The target is the large ribosomal subunit protein bL28 from *Phenylobacterium zucineum*, a component of the bacterial ribosome.

Target sequence: MSRRCEITGVGPMVGHNVSHSNIKTKRRFMPNLTKVTVLSDALGQNVTLRVTNAALRTVDAKGGLDAVLLKARDEVLSPRALKIKRQIKAKLAEQPAA

The binder is a small helical protein of 85 residues.

Starting design: SRPERDELAADIKLLIIELAIDYGIDDELFRLLLNIARAAEDNEDDDIIADSFQAVLDYLAENGEDRELARALRRIARRFGIPVD

Predicted starting complex, target first:
Amino acid sequence: MSRRCEITGVGPMVGHNVSHSNIKTKRRFMPNLTKVTVLSDALGQNVTLRVTNAALRTVDAKGGLDAVLLKARDEVLSPRALKIKRQIKAKLAEQPAA
Amino acid sequence: SRPERDELAADIKLLIIELAIDYGIDDELFRLLLNIARAAEDNEDDDIIADSFQAVLDYLAENGEDRELARALRRIARRFGIPVD
């Protein structure tokens, strides 16, 4: 989905689930996503993400993108965030702190 | 309240992430919290979402008080108009 927070995966696809596929009848509203570029120390490069401001504040408060992705449960991460997490893990395994 | 359920779900998922970083999170607390986020994403009725919040609050009362987490949950519920005790 193109309009989702790229950390949590949450986006504007909500409906009463007791109806069949009636989620499209709601007045959908784009989440407050900001396109931000954050540095990944492990990857040695900037990563550009569309995220809510709340997600960005959490990244800033909890020590940066790498710390958040490495500590988060996979089930709460968007597919893009999980891919970045795997890249970070692979990079760290390839070049351990030394 | 109903069109903003994706914000509720995002707030709960960010809370889960913060708990995992700050304290670690046991599997049952994780599942109960995730139930709130999923009910919000599915746009369930307010009473169903309130039951999901209350399940976490009951779990916290039974398994060691975390007053900061309980307060954060009540603040989130109040912001989105979800009645909880």

Every structure here was computed, and every verdict on binding came from a predicted interface score, not from an experiment. The starting design laid its first helix across the target, with help from the loop that follows and the start of the second helix. At one end, Ala9, Ala10 and Lys13 lay against target Val10, and the Lys13 side chain hydrogen-bonded to the backbone of target Thr8. Leu14 sat on target Thr8, Ala54 and Ala55. Further along, Ile16 and Ile17 met target Val76, Glu18 hydrogen-bonded to target Thr58, Ile21 covered target Lys62, Val68 and Lys71, and Asp22 formed a salt bridge with target Lys62. Beyond the helix, the backbone of Ile25 hydrogen-bonded to target Arg73, Asp27 paired with the same arginine, and Phe30 rested on target Arg73, Glu75 and Val76. This design was the first reference.

The first variant carried four swaps: alanine 10 to histidine, lysine 13 to asparagine, leucine 14 to lysine and phenylalanine 30 to isoleucine. Our model suggests that this set hinders recognition of the target. No trustworthy placement emerged, so the new contacts cannot be read. One plausible factor is the charge that Lys14 would bring to a spot where leucine had faced two alanines, though the four swaps cannot be separated. The reference stayed.

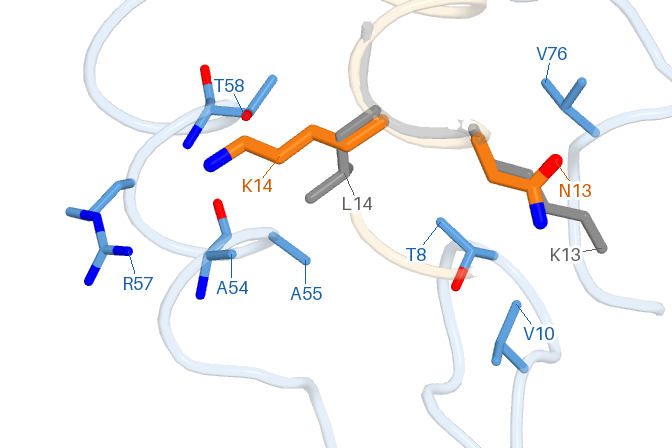
Leucine 14 to lysine and lysine 13 to asparagine, old side chains gray and new ones orange, laid onto the earlier pose near target Thr8, Val10, Ala54 and Ala55 in blue. Here and below, any dashes link polar atoms that lie close in one sampled model; a bond that most other predictions lack is treated as absent in the text.

The next variant paired alanine 10 to histidine with alanine 20 to serine, both on the first helix. Predicted binding of the target by this binder after the two swaps improved greatly. Ala10 had met only target Val10; His10 reached target Cys5, Thr8, Val10, Met30 and Thr52, with hydrogen bonds to both threonines. Position 20 stayed at the margin, grazing target Lys71 and now Arg73. Histidine's larger, polar ring probably suits this mixed pocket, though serine was not tested apart. Both swaps entered the reference.

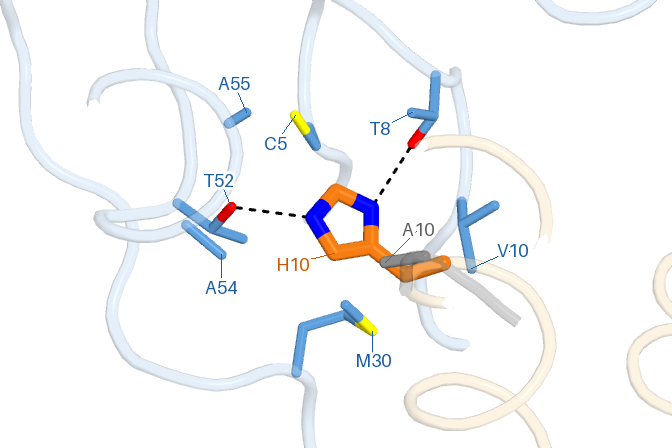
Alanine 10 to histidine, with target Cys5, Thr8, Val10, Met30 and Thr52.

Four swaps followed: leucine 14 to valine, isoleucine 17 to leucine, glutamate 18 to asparagine and phenylalanine 30 to leucine. If I had to sum up their predicted effect in a word, it'd be worse, and by a wide margin. In the reference, these residues covered target Ala54 and Ala55, Ala72 and Val76, Thr58 and Lys62, and Arg73 to Val76 respectively. The model found no dependable pose for the variant. Asparagine's lack of negative charge beside target Lys62 may have contributed, but the set hides each share. The reference was unchanged.

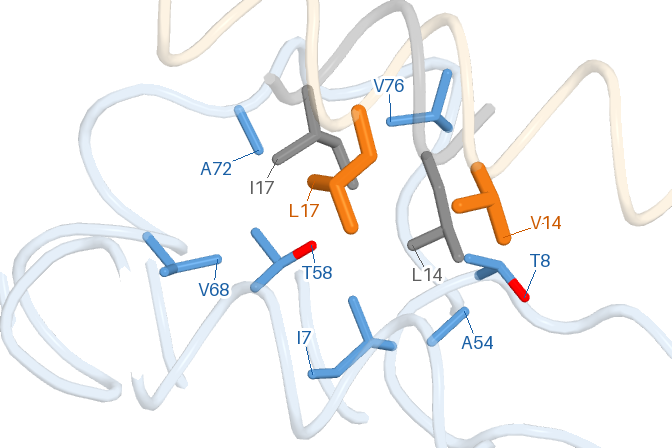
Isoleucine 17 to leucine and leucine 14 to valine, with target Thr8, Ala54, Ala72 and Val76.

Another variant combined glutamate 7 to threonine, on the first helix, with phenylalanine 30 to valine, on the second. Our model suggests that the pair hinders recognition of the target. Glu7 had formed a salt bridge with target Arg27 and lain on Pro31; Thr7 only brushed Met30. Val30 kept Arg73 but lost Glu75 and Val76, and His10 gave up its hydrogen bond to Thr8. Losing a negative charge opposite an arginine is a likely part of the cost. Neither swap was kept.

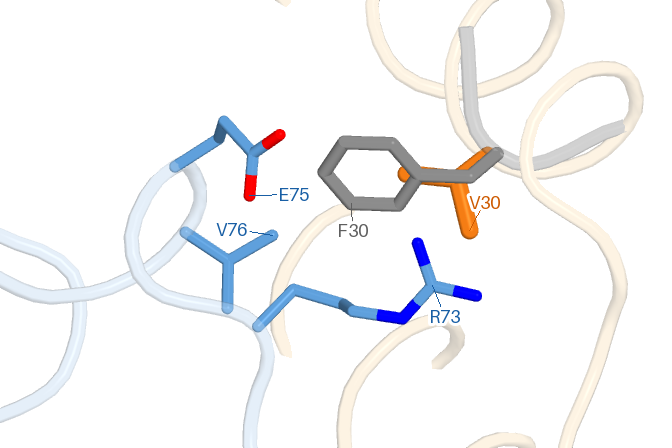
Phenylalanine 30 to valine, with target Arg73, Glu75 and Val76.

Proline 3 to aspartate, at the start of the first helix, was then joined with isoleucine 25 to valine, in the loop after it. Predicted binding of the target by this binder after these swaps deteriorated. Pro3 had rested on target Arg27, whereas Asp3 made only slight contact with Arg28. Val25 retained the backbone hydrogen bond to Arg73. The weakened contact at position 3 is the only visible loss, and a thin explanation. The reference stood.

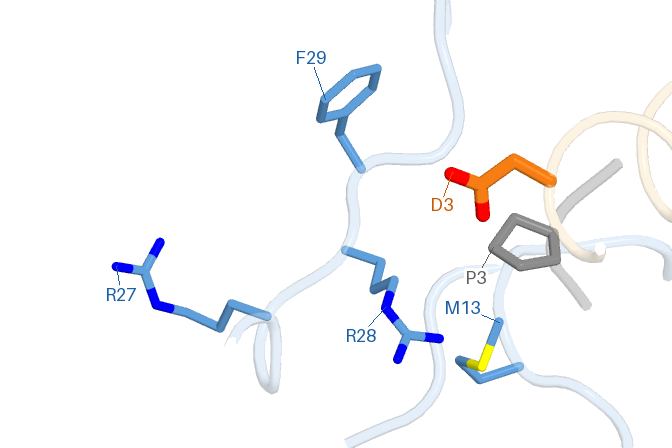
Proline 3 to aspartate, with target Met13, Arg27, Arg28 and Phe29.

Next came alanine 9 to tyrosine and isoleucine 25 to lysine. If I had to sum up this pair's predicted effect in a word, it'd be worse, again by a wide margin. Tyr9 still lay on target Val10, but Asp6 slid from Val10 and Gly11 to Met13, and His10 lost Cys5. Lys13 regained its hydrogen bond to the Thr8 backbone. At position 25 the backbone bond to Arg73 vanished, perhaps because lysine and arginine repel each other. Neither swap was carried forward.

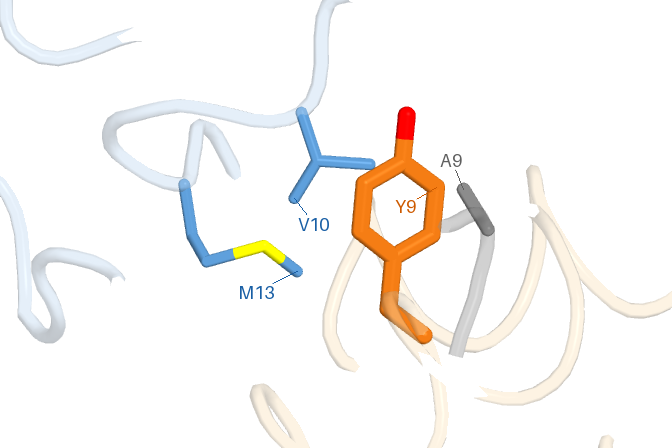
Alanine 9 to tyrosine, with target Val10 and Met13.

A further variant held proline 3 to asparagine and arginine 38 to isoleucine, the latter on the second helix. Our model suggests that the two together strongly hinder recognition of the target. Asn3 traded the proline's contact with target Arg27 for a faint one with Phe29. Arg38 had only skimmed Glu75, and Ile38 touched nothing steadily. Asp6 also lost Val10 and Gly11. These modest contact changes do not fully explain so large a predicted drop. The reference remained.

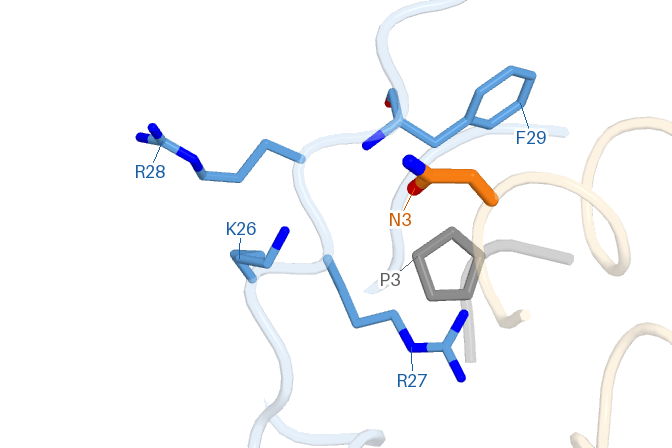
Proline 3 to asparagine, with target Lys26, Arg27, Arg28 and Phe29.

Two first-helix swaps came next, aspartate 6 to leucine and isoleucine 21 to valine. Predicted binding of the target by this binder after them improved. Asp6 had lain against target Val10 and Gly11; Leu6 covered both and added Pro12. Val21 held the same three residues as isoleucine had: Lys62, Val68 and Lys71. Leu34 let go of Glu75. A greasy side chain plausibly suits Val10 and Pro12 better than a charged one. Both swaps joined the reference.

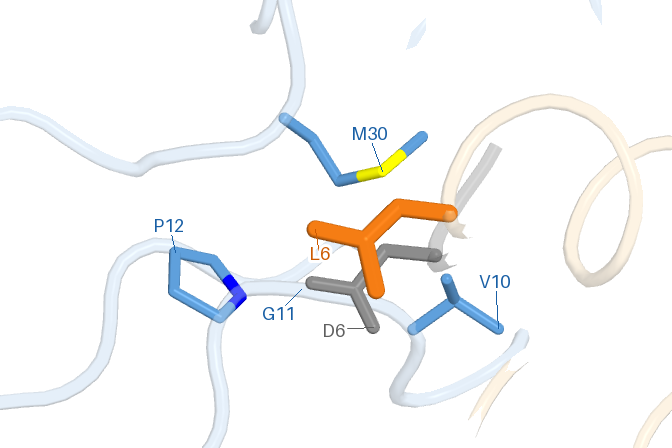
Aspartate 6 to leucine, with target Val10, Gly11, Pro12 and Met30.

The following variant changed leucine 6 to lysine and glutamate 41 to isoleucine. If I had to sum up the predicted effect in a word, it'd be worse, and heavily so. Leu6 had covered target Val10, Gly11 and Pro12, while Glu41, on the second helix, had lightly touched Gly9, Val10 and Met13. The variant's own contacts could not be resolved. A charged lysine probably fits poorly on that greasy patch, though glutamate 41 changed too. The reference was kept.

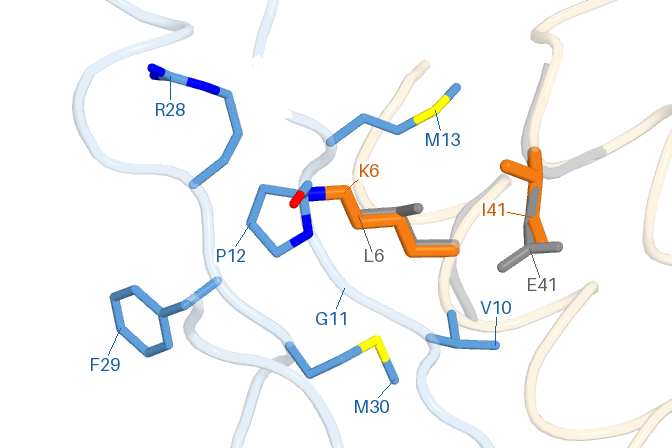
Leucine 6 to lysine and glutamate 41 to isoleucine, laid onto the earlier pose, with target Val10, Gly11, Pro12 and Met13.

Four positions then changed at once: arginine 2 to histidine, leucine 14 to threonine, isoleucine 16 to tryptophan and phenylalanine 30 to arginine. Our model suggests that this combination strongly hinders recognition of the target. Arg2 had lain on target Met13, Leu14 on Thr8 and the two alanines, Ile16 on Val76, and Phe30 on Arg73, Glu75 and Val76. No reliable arrangement replaced them. Placing Arg30 near target Arg73 would set like charges together, one possible cause among four. Nothing was adopted.

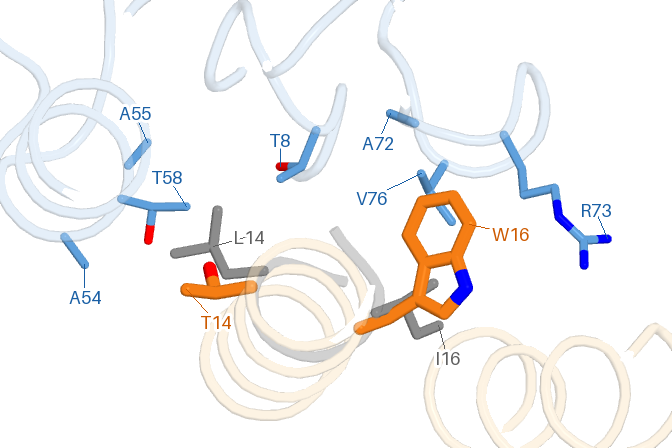
Leucine 14 to threonine and isoleucine 16 to tryptophan, laid onto the earlier pose, with target Thr8, Ala54, Ala55 and Val76.

Another set of four comprised lysine 13 to arginine, aspartate 26 to glutamate, phenylalanine 30 to leucine and leucine 34 to valine. Predicted binding of the target by this binder after these swaps deteriorated sharply. Arg13 kept target Thr8 and Val10, and its side chain hydrogen-bonded to the Glu75 backbone, but it left Val76. Leu30 held only Arg73. Residues 26 and 34 remained peripheral, while Ile17 gained Ala72 and Ile25 gained Arg73. The contacts, some lost and some won, do not identify a cause. The reference stayed.

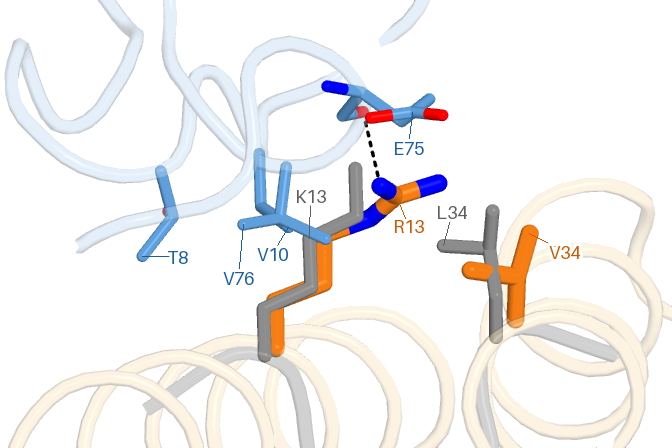
Lysine 13 to arginine and leucine 34 to valine, with target Thr8, Val10, Glu75 and Val76.

The next pair was arginine 2 to isoleucine and lysine 13 to glutamine. If I had to sum up its predicted effect in a word, it'd be worse, by a large step. Ile2 lost target Met13. Gln13 kept Thr8 and Val10 but not Val76, which its shorter side chain may not reach. Nearby, Leu6 came off Val10, and His10 lost both Met30 and its hydrogen bond to Thr52. The reference did not change.

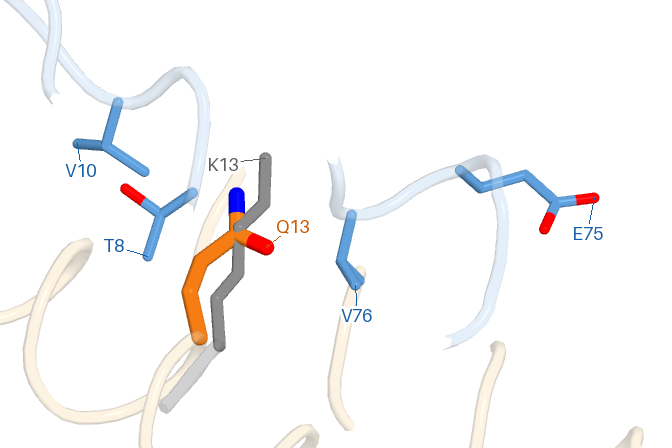
Lysine 13 to glutamine, with target Thr8, Val10, Glu75 and Val76.

Then came tyrosine 23 to glutamate, phenylalanine 30 to histidine, asparagine 43 to aspartate and glutamate 65 to glycine. Our model suggests that the set enhances recognition of the target. Only position 30 touched the target: Phe30 had met Arg73, Glu75 and Val76, and His30 retained Arg73 alone. Lys13 regained its side-chain hydrogen bond to the Thr8 backbone. The other three positions had no steady target contact before or after, so the contacts do not settle where the gain arose. All four swaps entered the reference.

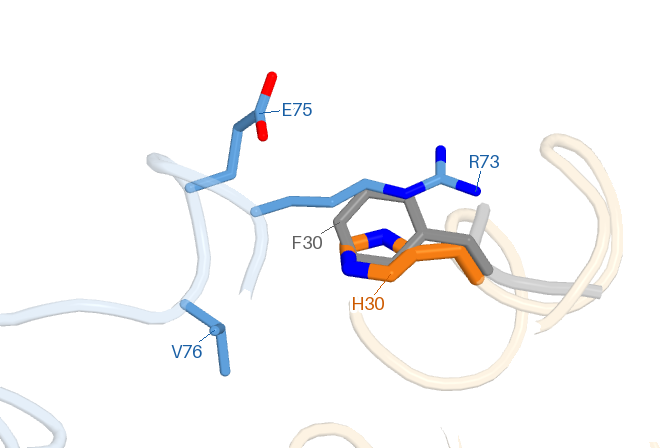
Phenylalanine 30 to histidine, with target Arg73, Glu75 and Val76.

Two isoleucines of the first helix, 12 and 16, were each changed to methionine. Predicted binding of the target by this binder after these swaps remained comparable. Residue 12 had no steady contact either way, and Met16 still lay on target Val76, presumably because both side chains are greasy. Ile17 gained Ala72, while His30 gained a hydrogen bond to Glu75 and Leu34 contact with it; Lys13 lost its bond to Thr8. The reference was retained.

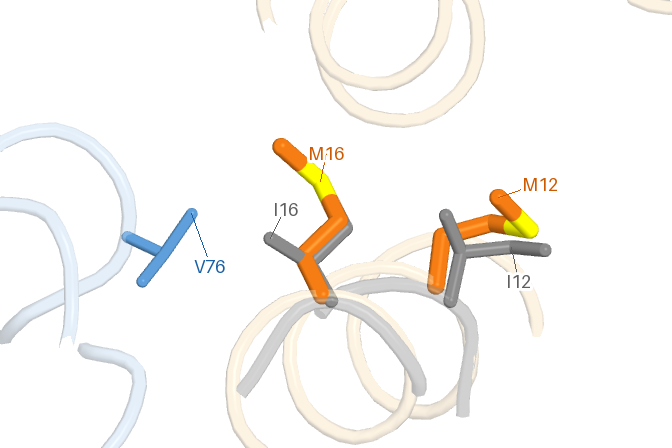
Isoleucine 16 to methionine and isoleucine 12 to methionine, with target Val76.

Four swaps were then combined: leucine 6 to aspartate, lysine 13 to methionine, glutamate 18 to aspartate and leucine 34 to methionine. If I had to sum up the predicted effect in a word, it'd be worse, and greatly so. The reference had Leu6 on target Val10 and Gly11, Lys13 bonded to the Thr8 backbone, Glu18 bonded to Thr58, and Leu34 just touching Glu75. The variant gave no pose worth interpreting. Methionine could not replace lysine's hydrogen bond, one likely loss among several. The reference held.

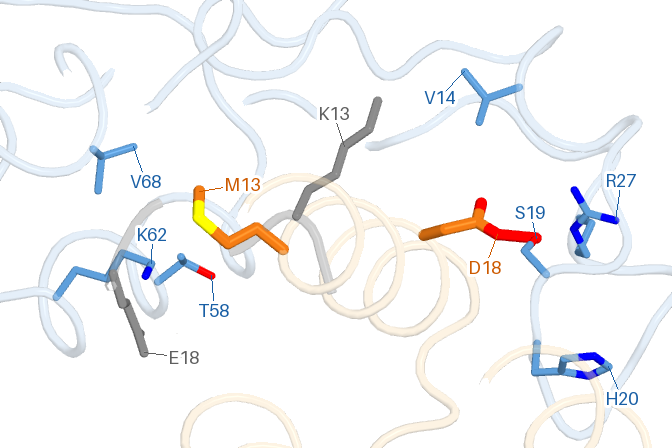
Lysine 13 to methionine and glutamate 18 to aspartate, with target Thr58, Lys62 and Val68.

Proline 3 and arginine 5, near the start of the first helix, both became tyrosine. Our model suggests that this double swap does not affect recognition of the target appreciably. Neither original residue had a steady contact. Tyr3 settled on target Met13, Tyr5 lightly met Arg28, and Glu7 gained Pro31. The added aromatic surface evidently brought little predicted benefit at this edge. Neither tyrosine was carried forward.

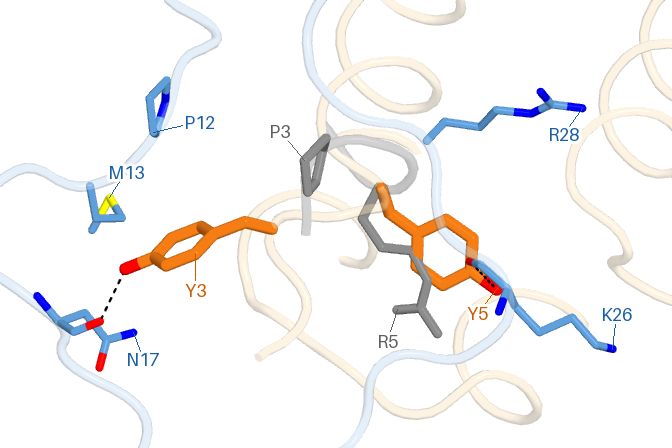
Proline 3 to tyrosine and arginine 5 to tyrosine, the old binder laid onto the new pose, with target Pro12, Met13 and Arg28.

Aspartate 22 to tyrosine, late in the first helix, was paired with aspartate 26 to serine in the loop. Predicted binding of the target by this binder after the two swaps deteriorated markedly. Asp22 had lain on target Lys62 and formed a salt bridge with it; Tyr22 found no steady partner. Ser26 lost a slight contact with Arg73, while Leu34 gained Glu75. Removing negative charge opposite Lys62 probably mattered. The reference stayed.

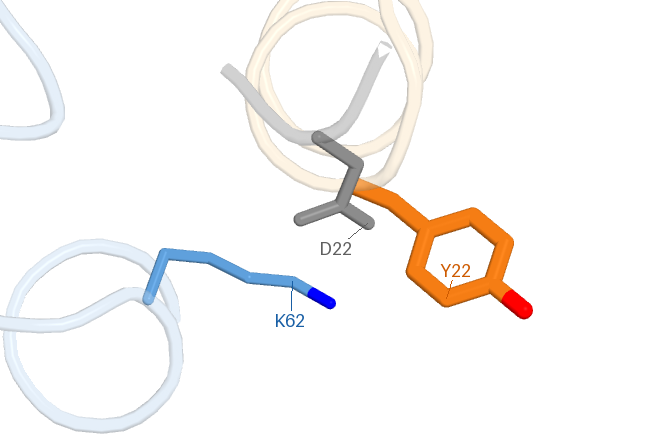
Aspartate 22 to tyrosine, with target Lys62.

A further variant joined leucine 14 to tyrosine with isoleucine 25 to valine. If I had to sum up the predicted effect in a word, it'd be worse, and very much so. Tyr14 still covered target Thr8, Ala54 and Ala55, and Val25 kept its backbone bond to Arg73. Yet the binder shifted: Leu6 lost Val10, and His10 lost Cys5 and its bond to Thr8. Tyrosine's extra bulk may have forced the move. The reference was unchanged.

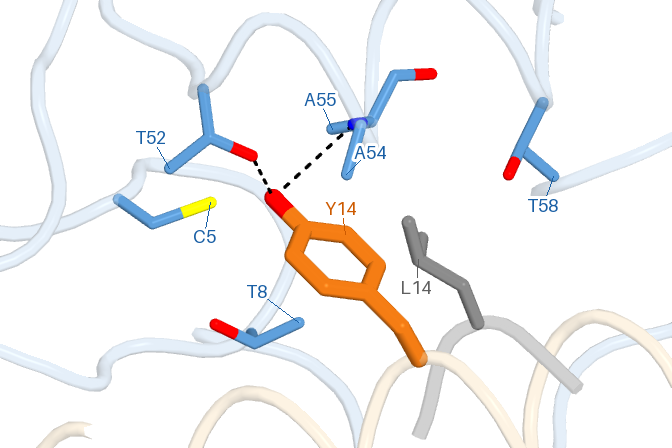
Leucine 14 to tyrosine, with target Thr8, Thr52, Ala54 and Ala55.

The last variant changed glutamate 18 to phenylalanine and aspartate 22 to alanine. Our model suggests that the pair strongly hinders recognition of the target. Phe18 still lay on target Lys62 but lost Thr58 and its hydrogen bond, and Ala22 barely reached Lys62, with no salt bridge. Taking two negative charges away from a lysine is the likeliest reason. Neither swap was adopted.

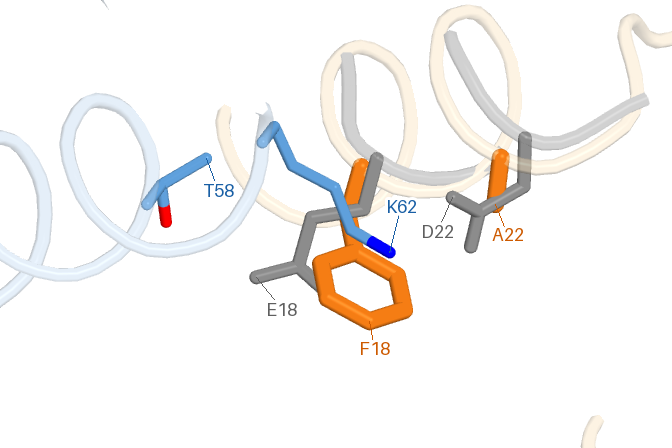
Glutamate 18 to phenylalanine and aspartate 22 to alanine, with target Thr58 and Lys62.

The best design overall was therefore the reference set by the variant with histidine 30. It differs from the start by leucine 6, histidine 10, serine 20, valine 21, glutamate 23, histidine 30, aspartate 43 and glycine 65, and is predicted to bind far better than the start.

Final design: SRPERLELAHDIKLLIIELSVDEGIDDELHRLLLNIARAAEDDEDDDIIADSFQAVLDYLAENGGDRELARALRRIARRFGIPVD

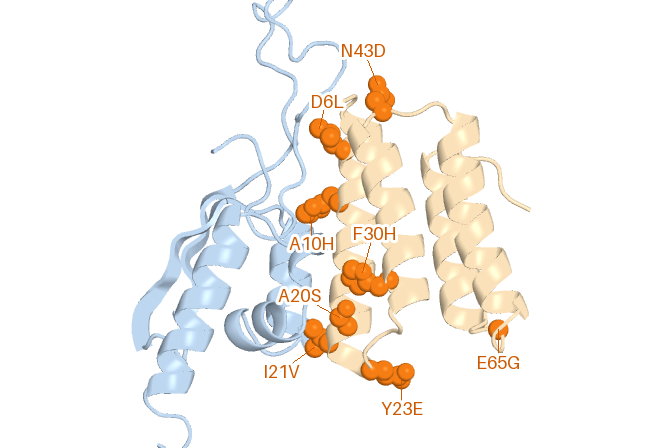
The whole final complex, target pale blue and binder pale orange, with the side chains that differ from the start as orange spheres.

Taken together, the predictions favor a first helix whose two ends do different work. At the end near target Val10, they favor a greasy residue at position 6, where leucine surpassed aspartate, and histidine at position 10, which can fill the pocket between Thr8 and Thr52 while hydrogen-bonding to both. Lysine belongs at 13: asparagine, arginine, glutamine and methionine all appeared in weaker variants, and since arginine keeps the charge, charge alone seems insufficient. Leucine is favored at 14, over target Ala54 and Ala55; lysine, valine, threonine and tyrosine all came with losses, so polarity, charge and altered size there look risky.

Toward the other end, target Lys62 calls for acid. Glutamate 18, which also bonds to Thr58, and aspartate 22 are best left alone. Between and beside them, greasy side chains serve: isoleucine or methionine at 16 against Val76, and valine or isoleucine at 21 against Val68. Around target Arg73, the predictions favor keeping aspartate 27, never varied here, and avoiding lysine at 25. Histidine at 30 accompanied a gain, whereas isoleucine, leucine, valine and arginine there accompanied losses. Position 3 tolerated tyrosine without benefit, so the helix's outer edge seems a less rewarding place to spend changes. Most of these swaps were made in company, so lessons about single positions remain provisional, and all of them await measurement.